The target was a cysteine dioxygenase from Bacteroidota, possibly a single domain of the enzyme. The site ran along its C-terminal helix and took in nearby loops and the end of an N-terminal helix. The binder was an 83-residue minibinder with two helices.

Target sequence: MKSLKQTVEEIKAIVKQEGNHNVRTLASLFTAYPGTDWKQHINYENGVPVTTVLHQDKHLKMLLICWEGGQKSKKHGHPEGGGLIRVLSGTLLETRFAPDDENRMTGIYDYTARSGPAYIHDSEAFHIVENATDEPAVSLHLYSYGLTVSKYQLETSLEQLEQKLRSAA

Starting binder: SQEALEQVEKLEDLLDEIIQGIEKGVTEFFEGLLASGKIDPKDVLKQFLKVKKAVMKFVNGQVAAVAKRRAEVLAEMRKEAAQ

Computed backbone of the complex, before any changes:
Amino acid sequence: MKSLKQTVEEIKAIVKQEGNHNVRTLASLFTAYPGTDWKQHINYENGVPVTTVLHQDKHLKMLLICWEGGQKSKKHGHPEGGGLIRVLSGTLLETRFAPDDENRMTGIYDYTARSGPAYIHDSEAFHIVENATDEPAVSLHLYSYGLTVSKYQLETSLEQLEQKLRSAA
Amino acid sequence: SQEALEQVEKLEDLLDEIIQGIEKGVTEFFEGLLASGKIDPKDVLKQFLKVKKAVMKFVNGQVAAVAKRRAEVLAEMRKEAAQ
């Protein structure tokens, strides 16, 4: 049975050989992961969902996120190459918001292990993900930084500096 | 060709280093300017926003150009292999 590590290596090989920097084209490989070795990474805490970094390089980040009942993310966007989310256990609620109006809700979706992956990109939406049930949930995430994570890091650093300067002004 | 792909990969690495240098240089310069206390923070912010705009325009343009070149090289290699 294909492991998480083997799945990551296949995705990395495709990115290197195909030059594709949008995760949507990786959805088949991401969905095809059949294993249960994600269970060794389960970790839950009170308050906030627990994120475990399964893989990170200059092109890609793969995460496992564990959600106790009632936990939710902040409203957030994604790196340049977009994101894929796949529920492995339990149920997650996704609320989407317009990228040009943070208060305008554009969709609400429930996901289970049967739903297949959801794709998101900042050109389409920002979102909040929530475990709106009383039972634990686990999700697998794949993000693409596009050509280089350094652009994403630059954007993050400039935003943080902007906030610092606005506070001082 | 494989040689063309290697050249694109070198360009990608160089661009990555340039972006890292820009990030460090801009961050250190404006943090230093703020910390100096010699310039009104509102004026520091105003100049920072101009620099941010120019930097992101440059970086976005270069990233797009390199990504386009990689796609062209890979497409040509796939076309050659199919023959």
């Amino acid at each position: 049975m294909k492991s998480l590590k083997q799945t990551v290596e296949e995705i990395k090989a495709i990115v290197k050989q195909e030059g594709n920097h949008n995760v949507r084209t990786l959805a088949s490989l991401f969905t095809a992961y059949p294993g249960t070795d994600w269970k060794q990474h389960i970790n839950y805490e009170n308050g906030v969902p627990v994120t475990t970094v399964l893989h990170q390089d200059k092109h890609l980040k793969m995460l496992l996120i564990c959600w106790e009942g009632g936990q939710k993310s902040k409203k957030h966007g994604h790196p340049e190459g977009g994101g894929l989310i796949r529920v492995l256990s339990g149920t997650l609620l996704e609320t989407r918001f317009a990228p040009d109006d943070e208060n305008r809700m554009t969709g609400i979706y429930d996901y289970t292990a049967r739903s297949g992956p959801a794709y998101i990109h900042d050109s389409e939406a920002f979102h909040i993900v929530e475990n709106a049930t009383d039972e634990p949930a686990v999700s697998l995430h794949l993000y693409s930084y596009g050509l280089t994570v350094s652009k994403y890091q630059l954007e993050t650093s400039l935003e943080q500096l902007e906030q610092k300067l606005r506070s001082a002004a | 060709s494989q040689e063309a792909l290697e050249q694109v990969e070198k360009l990608e690495d160089l661009l990555d280093e340039i972006i890292q240098g820009i990030e460090k240089g801009v961050t250190e310069f404006f943090e230093g300017l703020l910390a100096s206390g010699k310039i009104d923070p509102k004026d520091v912010l105003k100049q920072f926003l101009k620099v941010k705009k120019a930097v992101m325009k440059f970086v976005n343009g270069q990233v797009a150009a390199v990504a386009k070149r990689r796609a062209e090289v890979l497409a040509e290699m796939r076309k050659e292999a199919a023959q």

All structures and binding outcomes described here were computed, not measured. Each variant was compared with its parent, the best design up to that point.

## Variant 1

The binder received lysine in place of Gln20 and aspartate in place of Asn60, which had hydrogen-bonded to target Ser150 and Lys151, respectively. Predicted binding was steady, and the parent was kept. Lys20 only grazed Ser150. Asp60 formed a salt bridge with Lys151 but lay near target Glu155, so repulsion may have offset the attraction.

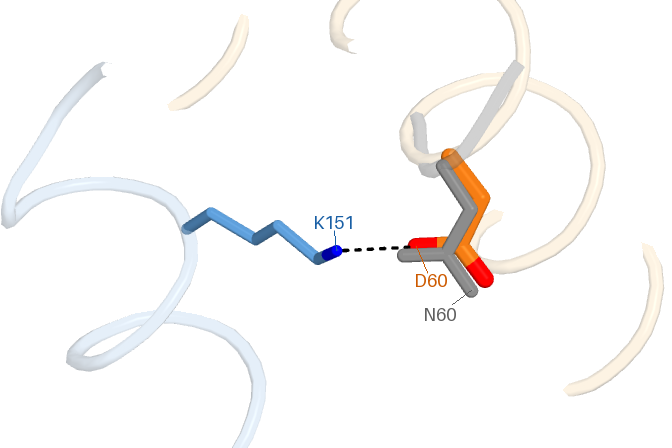
Aspartate in place of binder Asn60 beside target Lys151, with the old side chain gray, the new one orange and target residues blue. Only one of the repeated predictions is pictured each time, with dashes for its possible hydrogen bonds; some don't hold up in repeat predictions, and the text doesn't count them.

## Variant 2

Serine stood in place of binder Asp16, which had hydrogen-bonded to target Thr148 and Ser150, and aspartate in place of Glu31, which had brushed target Leu161 and Lys164. In silico, affinity was on par with the parent, which was retained. Ser16 kept similar hydrogen bonds, and Asp31 paired with Lys164, perhaps too exposed a salt bridge to add much.

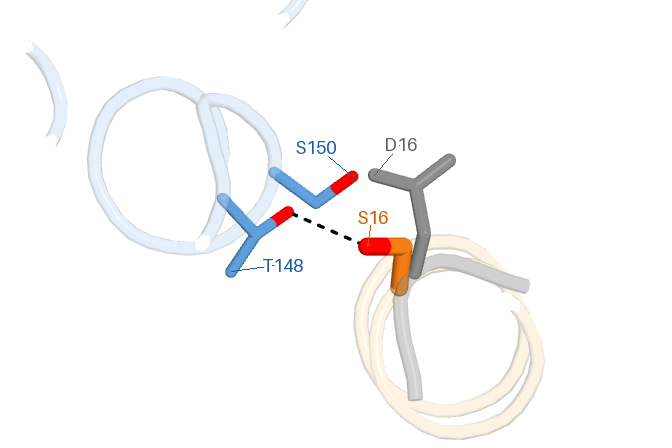
Serine in place of binder Asp16, with target Thr148 and Ser150.

## Variant 3

The binder took aspartate in place of Leu45, which had packed against target Leu165 and Arg166, and proline in place of Arg70, which had skimmed target Lys16, Gly19 and His21. Modelled binding stayed level, and neither substitution was kept. Asp45 made only glancing contact and Pro70 nothing lasting. A new salt bridge from binder Glu31 to target Lys164 may have compensated.

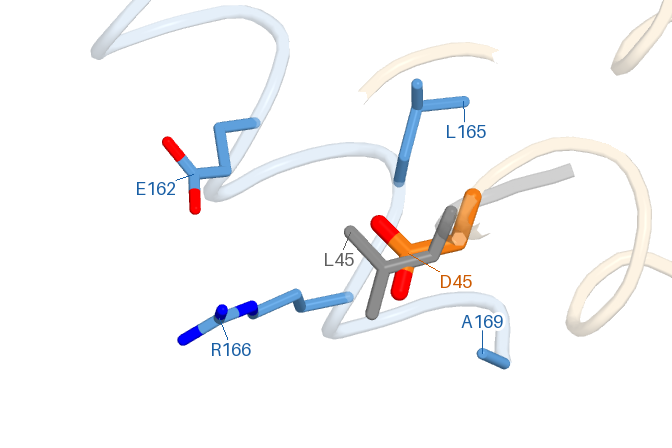
Aspartate in place of binder Leu45, with target Leu165 and Arg166.

## Variant 4

Histidine went in place of binder Glu23, which had contacted target Leu154 and hydrogen-bonded to Ser157, and arginine in place of Leu74, which had grazed target Gln17 through Gly19. Predicted binding improved, and this variant became the parent. His23 kept those contacts and added target Gln153. Arg74 hydrogen-bonded to the Gln17 backbone and formed a salt bridge with Glu18. Either could have helped: a ring offers packing surface, and arginine suits the exposed carbonyls at a helix end.

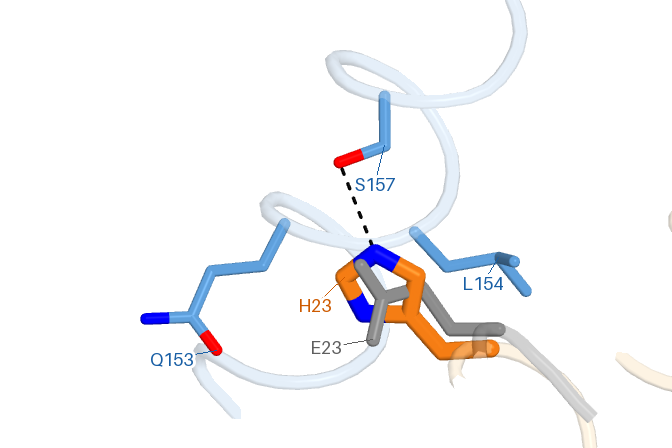
Histidine in place of binder Glu23, with target Gln153, Leu154 and Ser157.

## Variant 5

The binder carried glutamine in place of Ile19, phenylalanine in place of Thr27, tyrosine in place of Lys52 and glutamine in place of Met56. Ile19 and Met56 had packed around target Leu154, Thr27 had brushed target Ser157 and Leu161, and Lys52 had paired with target Glu162. Computed binding was far lower, and the variant was discarded. No reliable complex emerged, though polar side chains around Leu154 plausibly disrupted the hydrophobic core.

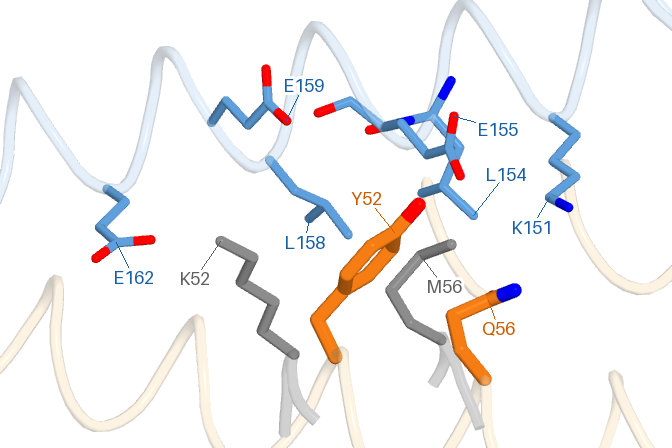
Binder Tyr52 and Gln56, laid onto the parent's pose, with target Leu154, Leu158 and Glu162.

## Variant 6

Glutamine stood in place of binder Arg70, which had hydrogen-bonded to the backbone of target Lys16, and lysine in place of Arg78, which had skimmed target Glu18. In silico, affinity improved over the parent, and both substitutions were carried forward. Gln70 merely brushed target Leu147, and Lys78 held no stable contact. The benefit may have been indirect, since binder Glu12 gained a salt bridge to target Lys58 and a hydrogen bond to target His59, although binder Arg74 lost its salt bridge.

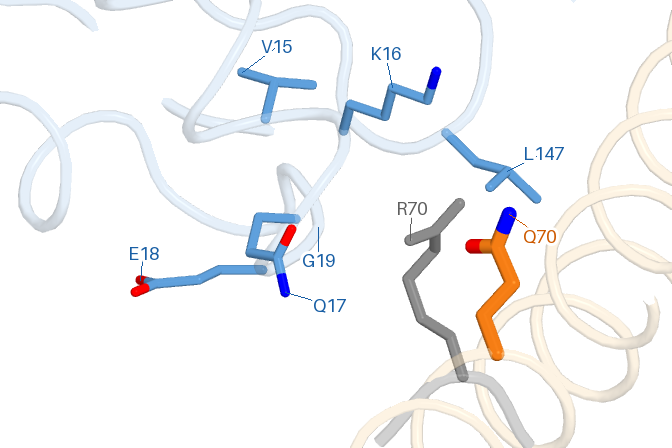
Glutamine in place of binder Arg70, with target Lys16, Glu18, Gly19 and Leu147.

## Variant 7

The binder received methionine in place of Leu49, which had rested on target Glu162, and lysine in place of Arg74, which had hydrogen-bonded to the backbone of target Lys16 and Gln17. Predicted binding dropped, so the parent remained. Met49 still met Glu162, but Lys74 lost the hydrogen bonds, suggesting that positive charge alone could not replace arginine's guanidinium group.

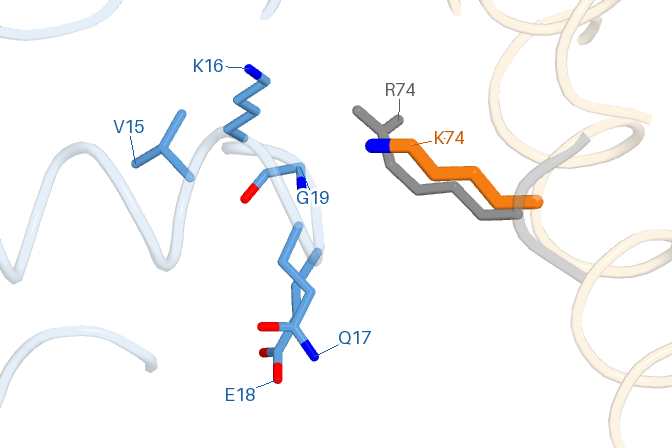
Lysine in place of binder Arg74, with target Val15 through Gly19.

## Variant 8

Arginine went in place of binder Glu12, the partner of target Lys58 and His59, and histidine in place of Phe48, which had packed against target Leu158, Leu161, Glu162 and Leu165. Modelled binding was impaired, and the variant was set aside. His48 preserved the packing and hydrogen-bonded to the Leu158 backbone. Arg12 put positive charge beside Lys58, the likelier source of the loss.

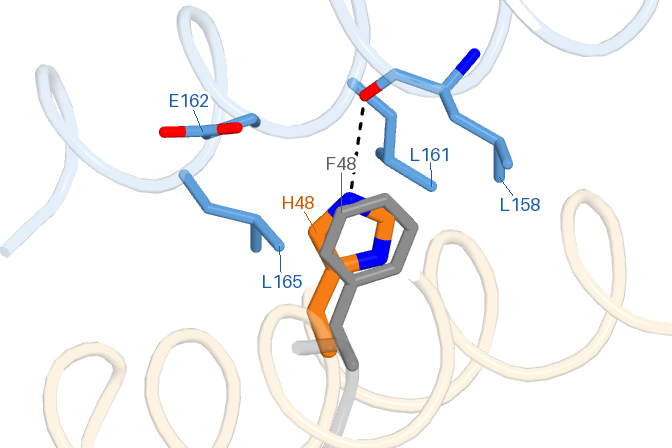
Histidine in place of binder Phe48, with target Leu158, Leu161, Glu162 and Leu165.

## Variant 9

The binder took glutamine in place of Glu31, arginine in place of Leu49, isoleucine in place of Lys52 and proline in place of Val66. The old residues had touched target Leu161, Glu162, Leu158 with Glu162, and Leu147, respectively. Predicted binding was much lower, and none was kept. Ile52 gave up the Glu162 salt bridge, which Arg49 took over at the cost of approaching target Arg166. Gln31 and Pro66 made only faint contact, and proline may have distorted the helix.

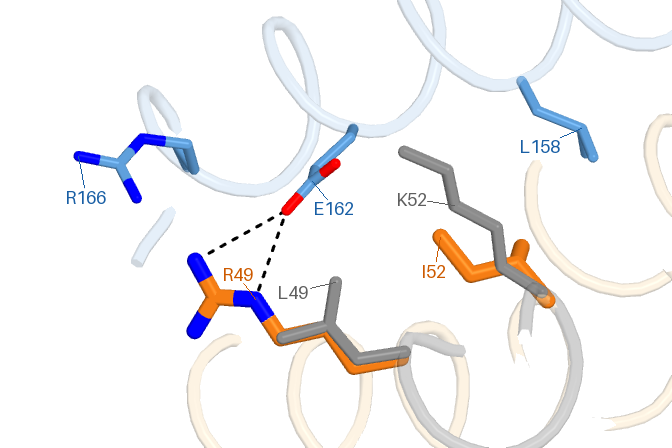
Binder Ile52 and Arg49, with target Leu158, Glu162 and Arg166.

## Variant 10

Alanine stood in place of binder His23, which had engaged target Gln153, Leu154 and Ser157, and glutamate in place of Arg74, the backbone partner of target Lys16 and Gln17. In silico, affinity declined sharply relative to the parent, which was retained. Ala23 reached only Leu154. Glu74 hydrogen-bonded to the target's Gly19 backbone instead and lay against its acidic Glu18. Both lost packing and mismatched charge may have contributed.

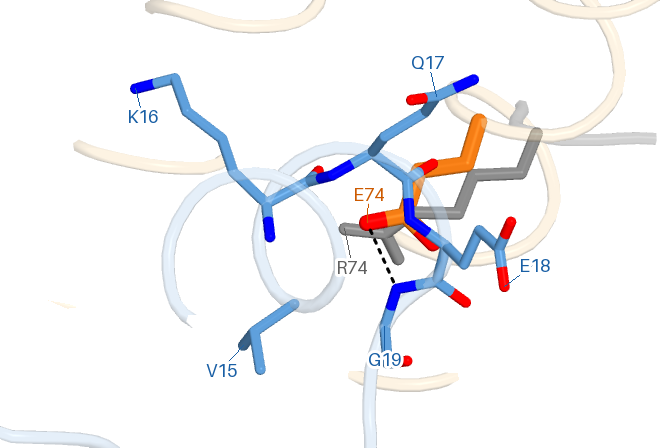
Glutamate in place of binder Arg74, with target Lys16, Gln17, Glu18 and Gly19.

## Variant 11

The binder carried arginine in place of Leu15, which had grazed target Leu147, and alanine in place of Val63, which had packed against it. Computed binding dropped steeply, and the variant was discarded. Ala63 still touched Leu147, and Arg15 hydrogen-bonded to its backbone, but binder Glu12 and Asp16 lost hydrogen bonds to target His59 and Ser150. The bulky, charged arginine may have unsettled its neighbors.

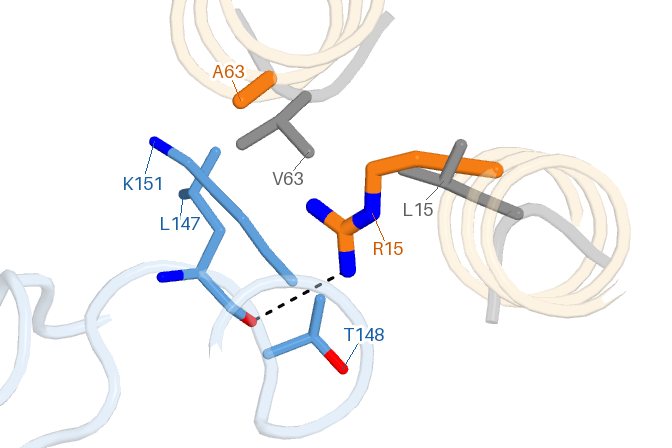
Binder Ala63 and Arg15, with target Leu147, Thr148 and Lys151.

## Variant 12

Asparagine went in place of binder Glu12, which had bonded to target Lys58 and His59, and phenylalanine in place of Lys42, which had rested on target Ala169. Predicted binding was impaired, so the parent remained. Phe42 kept the Ala169 contact, while Asn12 touched only target Leu147. Position 12 therefore seemed to need an acid, beyond simply avoiding positive charge.

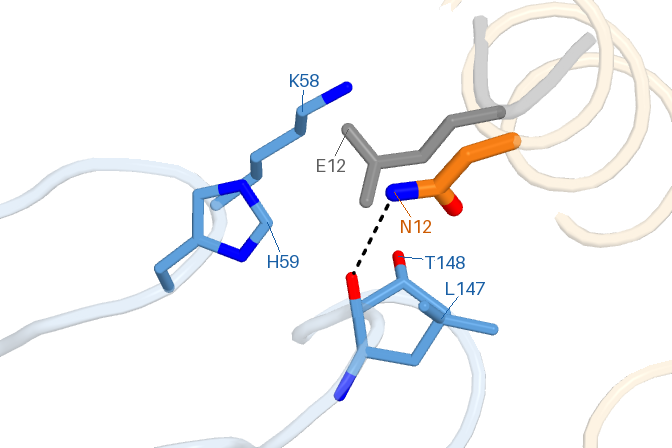
Asparagine in place of binder Glu12, with target Lys58, His59 and Leu147.

## Variant 13

The binder received glutamate in place of Asp13, asparagine in place of Asp16, tyrosine in place of Phe48 and glutamate in place of Arg74. The old residues had engaged, respectively, target Lys58, Thr148 and Ser150, the leucine patch around Leu161, and the Lys16 and Gln17 backbone. Modelled binding was far lower, and none was kept. Tyr48 preserved the packing, but Asn16 held only Ser150, and Glu13 and Glu74 had no lasting partners. Binder Glu12 also lost Lys58, so weakened polar anchoring was the probable cause.

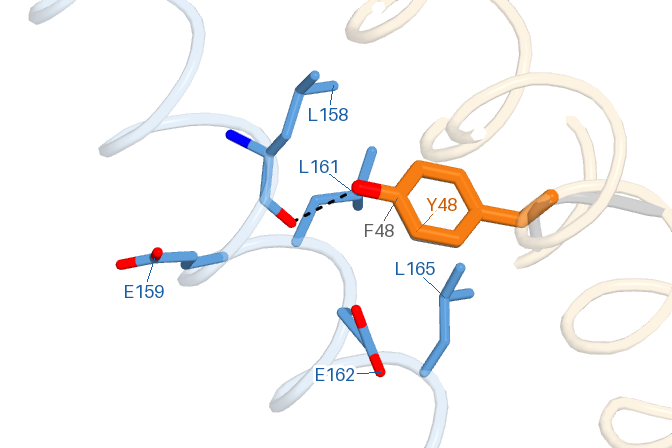
Tyrosine in place of binder Phe48, with the parent laid onto the new pose, beside target Leu158, Leu161 and Leu165.

## Variant 14

Histidine stood in place of binder Lys42, which had touched target Ala169, and tyrosine in place of Phe48, which had covered target Leu158, Leu161 and Leu165. In silico, affinity was on par with the parent, which was retained. His42 only skimmed Ala169, while Tyr48 kept the packing and hydrogen-bonded to the Leu158 backbone. Tyrosine was thus unlikely to explain the loss in variant 13.

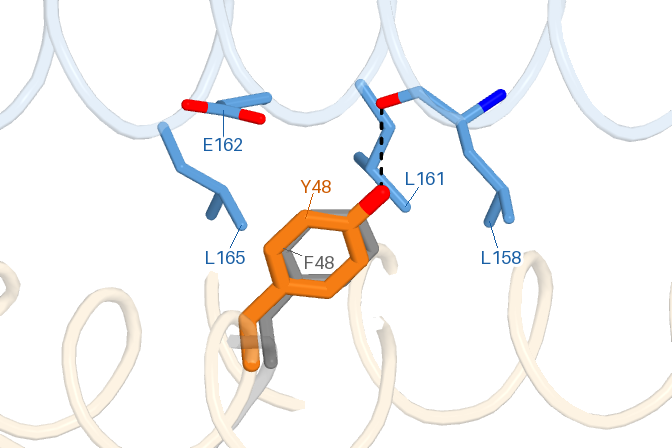
Tyrosine in place of binder Phe48, with target Leu158, Leu161, Glu162 and Leu165.

## Variant 15

The binder took aspartate in place of Glu31, which had rested on target Leu161, and asparagine in place of Phe48, from the adjoining leucine patch. Predicted binding stayed level, and neither was kept. Asn48 reached only target Leu161 and Leu165. Asp31 formed a salt bridge with target Lys164, and binder Phe30 gained contact with Leu161, perhaps making up for the missing ring.

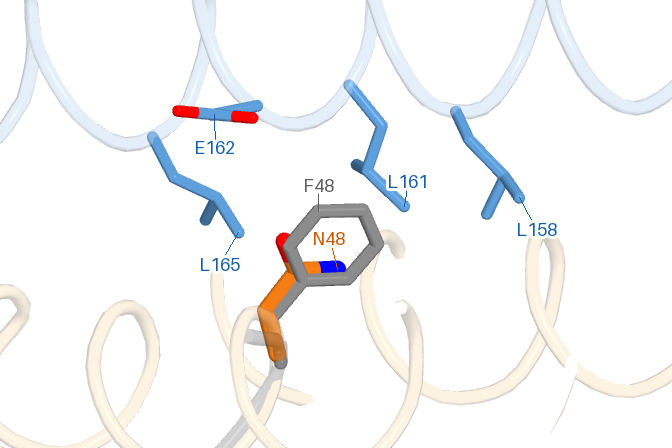
Asparagine in place of binder Phe48, with target Leu158, Leu161 and Leu165.

## Variant 16

Proline went in place of binder Val63, which had packed against target Leu147, and glutamate in place of Arg74, which had bonded to the backbone of target Lys16 and Gln17. Computed binding was severely impaired, and the variant was discarded. The complex could not be modelled reliably. Helix distortion by proline and repulsion from target Glu18 were both plausible causes.

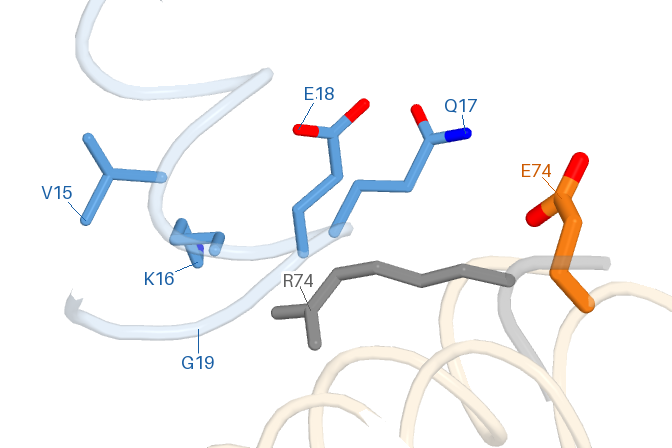
Glutamate in place of binder Arg74, with target Val15 through Gly19.

## Variant 17

The binder carried glutamine in place of Asp16, aspartate in place of Gln20, tyrosine in place of Leu34 and phenylalanine in place of Leu45. The first pair had hydrogen-bonded within the target's Thr148 to Ser150 stretch, and the leucines had packed around target Leu165. Predicted binding was higher, and this variant became the parent. Gln16 bonded to Thr148 and Asp20 to Ser150, while Tyr34 extended to target Ala168 and Phe45 to Ala169. The larger rings probably covered the helix end better, though no substitution was tested alone.

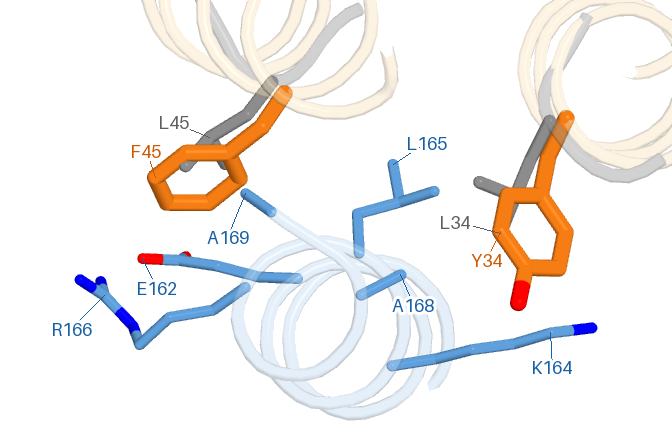
Binder Phe45 and Tyr34, with target Lys164, Leu165, Arg166, Ala168 and Ala169.

## Variant 18

The binder received glutamate in place of His23, leucine in place of Phe45, tyrosine in place of Phe48 and leucine in place of Arg74. The first three had lain along the target's C-terminal helix, and Arg74 had bonded to the backbone of target Lys16 and Gln17. In silico, affinity declined steeply, and the parent was retained. Glu23 and Tyr48 preserved the earlier contacts, but Leu45 lost target Ala169 and Leu74 touched only target His21. Binder Glu12 also released target Lys58 and His59. The lost polar anchors likely mattered most.

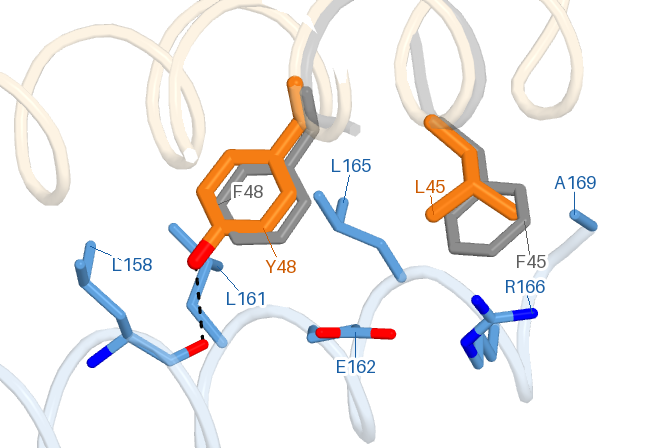
Binder Tyr48 and Leu45, with the parent laid onto the new pose, beside target Leu158, Leu165 and Ala169.

## Final design and target preferences

Variant 17 was the best design overall, with a confidently modelled interface and far better predicted binding than the starting binder. It combined the substitutions of variants 4, 6 and 17.

Final binder: SQEALEQVEKLEDLLQEIIDGIHKGVTEFFEGLYASGKIDPKDVFKQFLKVKKAVMKFVNGQVAAVAKRQAEVRAEMKKEAAQ

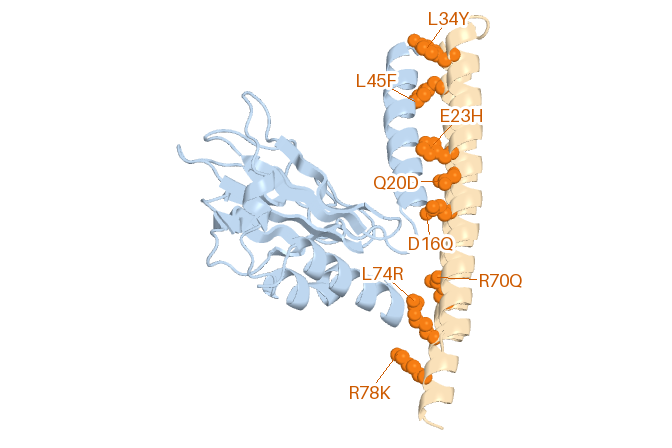
The final complex, with the target pale blue, the binder pale orange and side chains that differ from the start as orange spheres.

Because substitutions always came in groups, the preferences at single positions were inferred. The predictions favored hydrophobic cover along the target's C-terminal helix, with binder Ile19 and Met56 around target Leu154 and aromatic rings at binder positions 34 and 45 around target Leu165. Binder position 48 was more forgiving, accepting tyrosine or asparagine as well as phenylalanine.

Around this core, the predictions favored acidic binder residues at 12 and 13 facing target Lys58, hydrogen-bonding side chains at 16 and 20 for target Thr148 and Ser150, and histidine at 23 against target Ser157. The better designs also held binder Lys52 opposite target Glu162 and binder Arg74 against the backbone of target Lys16 and Gln17; every variant that replaced this arginine had lower predicted binding.

The predictions disfavored a basic or neutral residue at binder position 12, an acid at 74, glutamine at both 19 and 56, arginine at 15 with alanine at 63, and proline at 63 or 66. Added salt bridges at the rim, to target Lys151 or Lys164, brought no evident gain.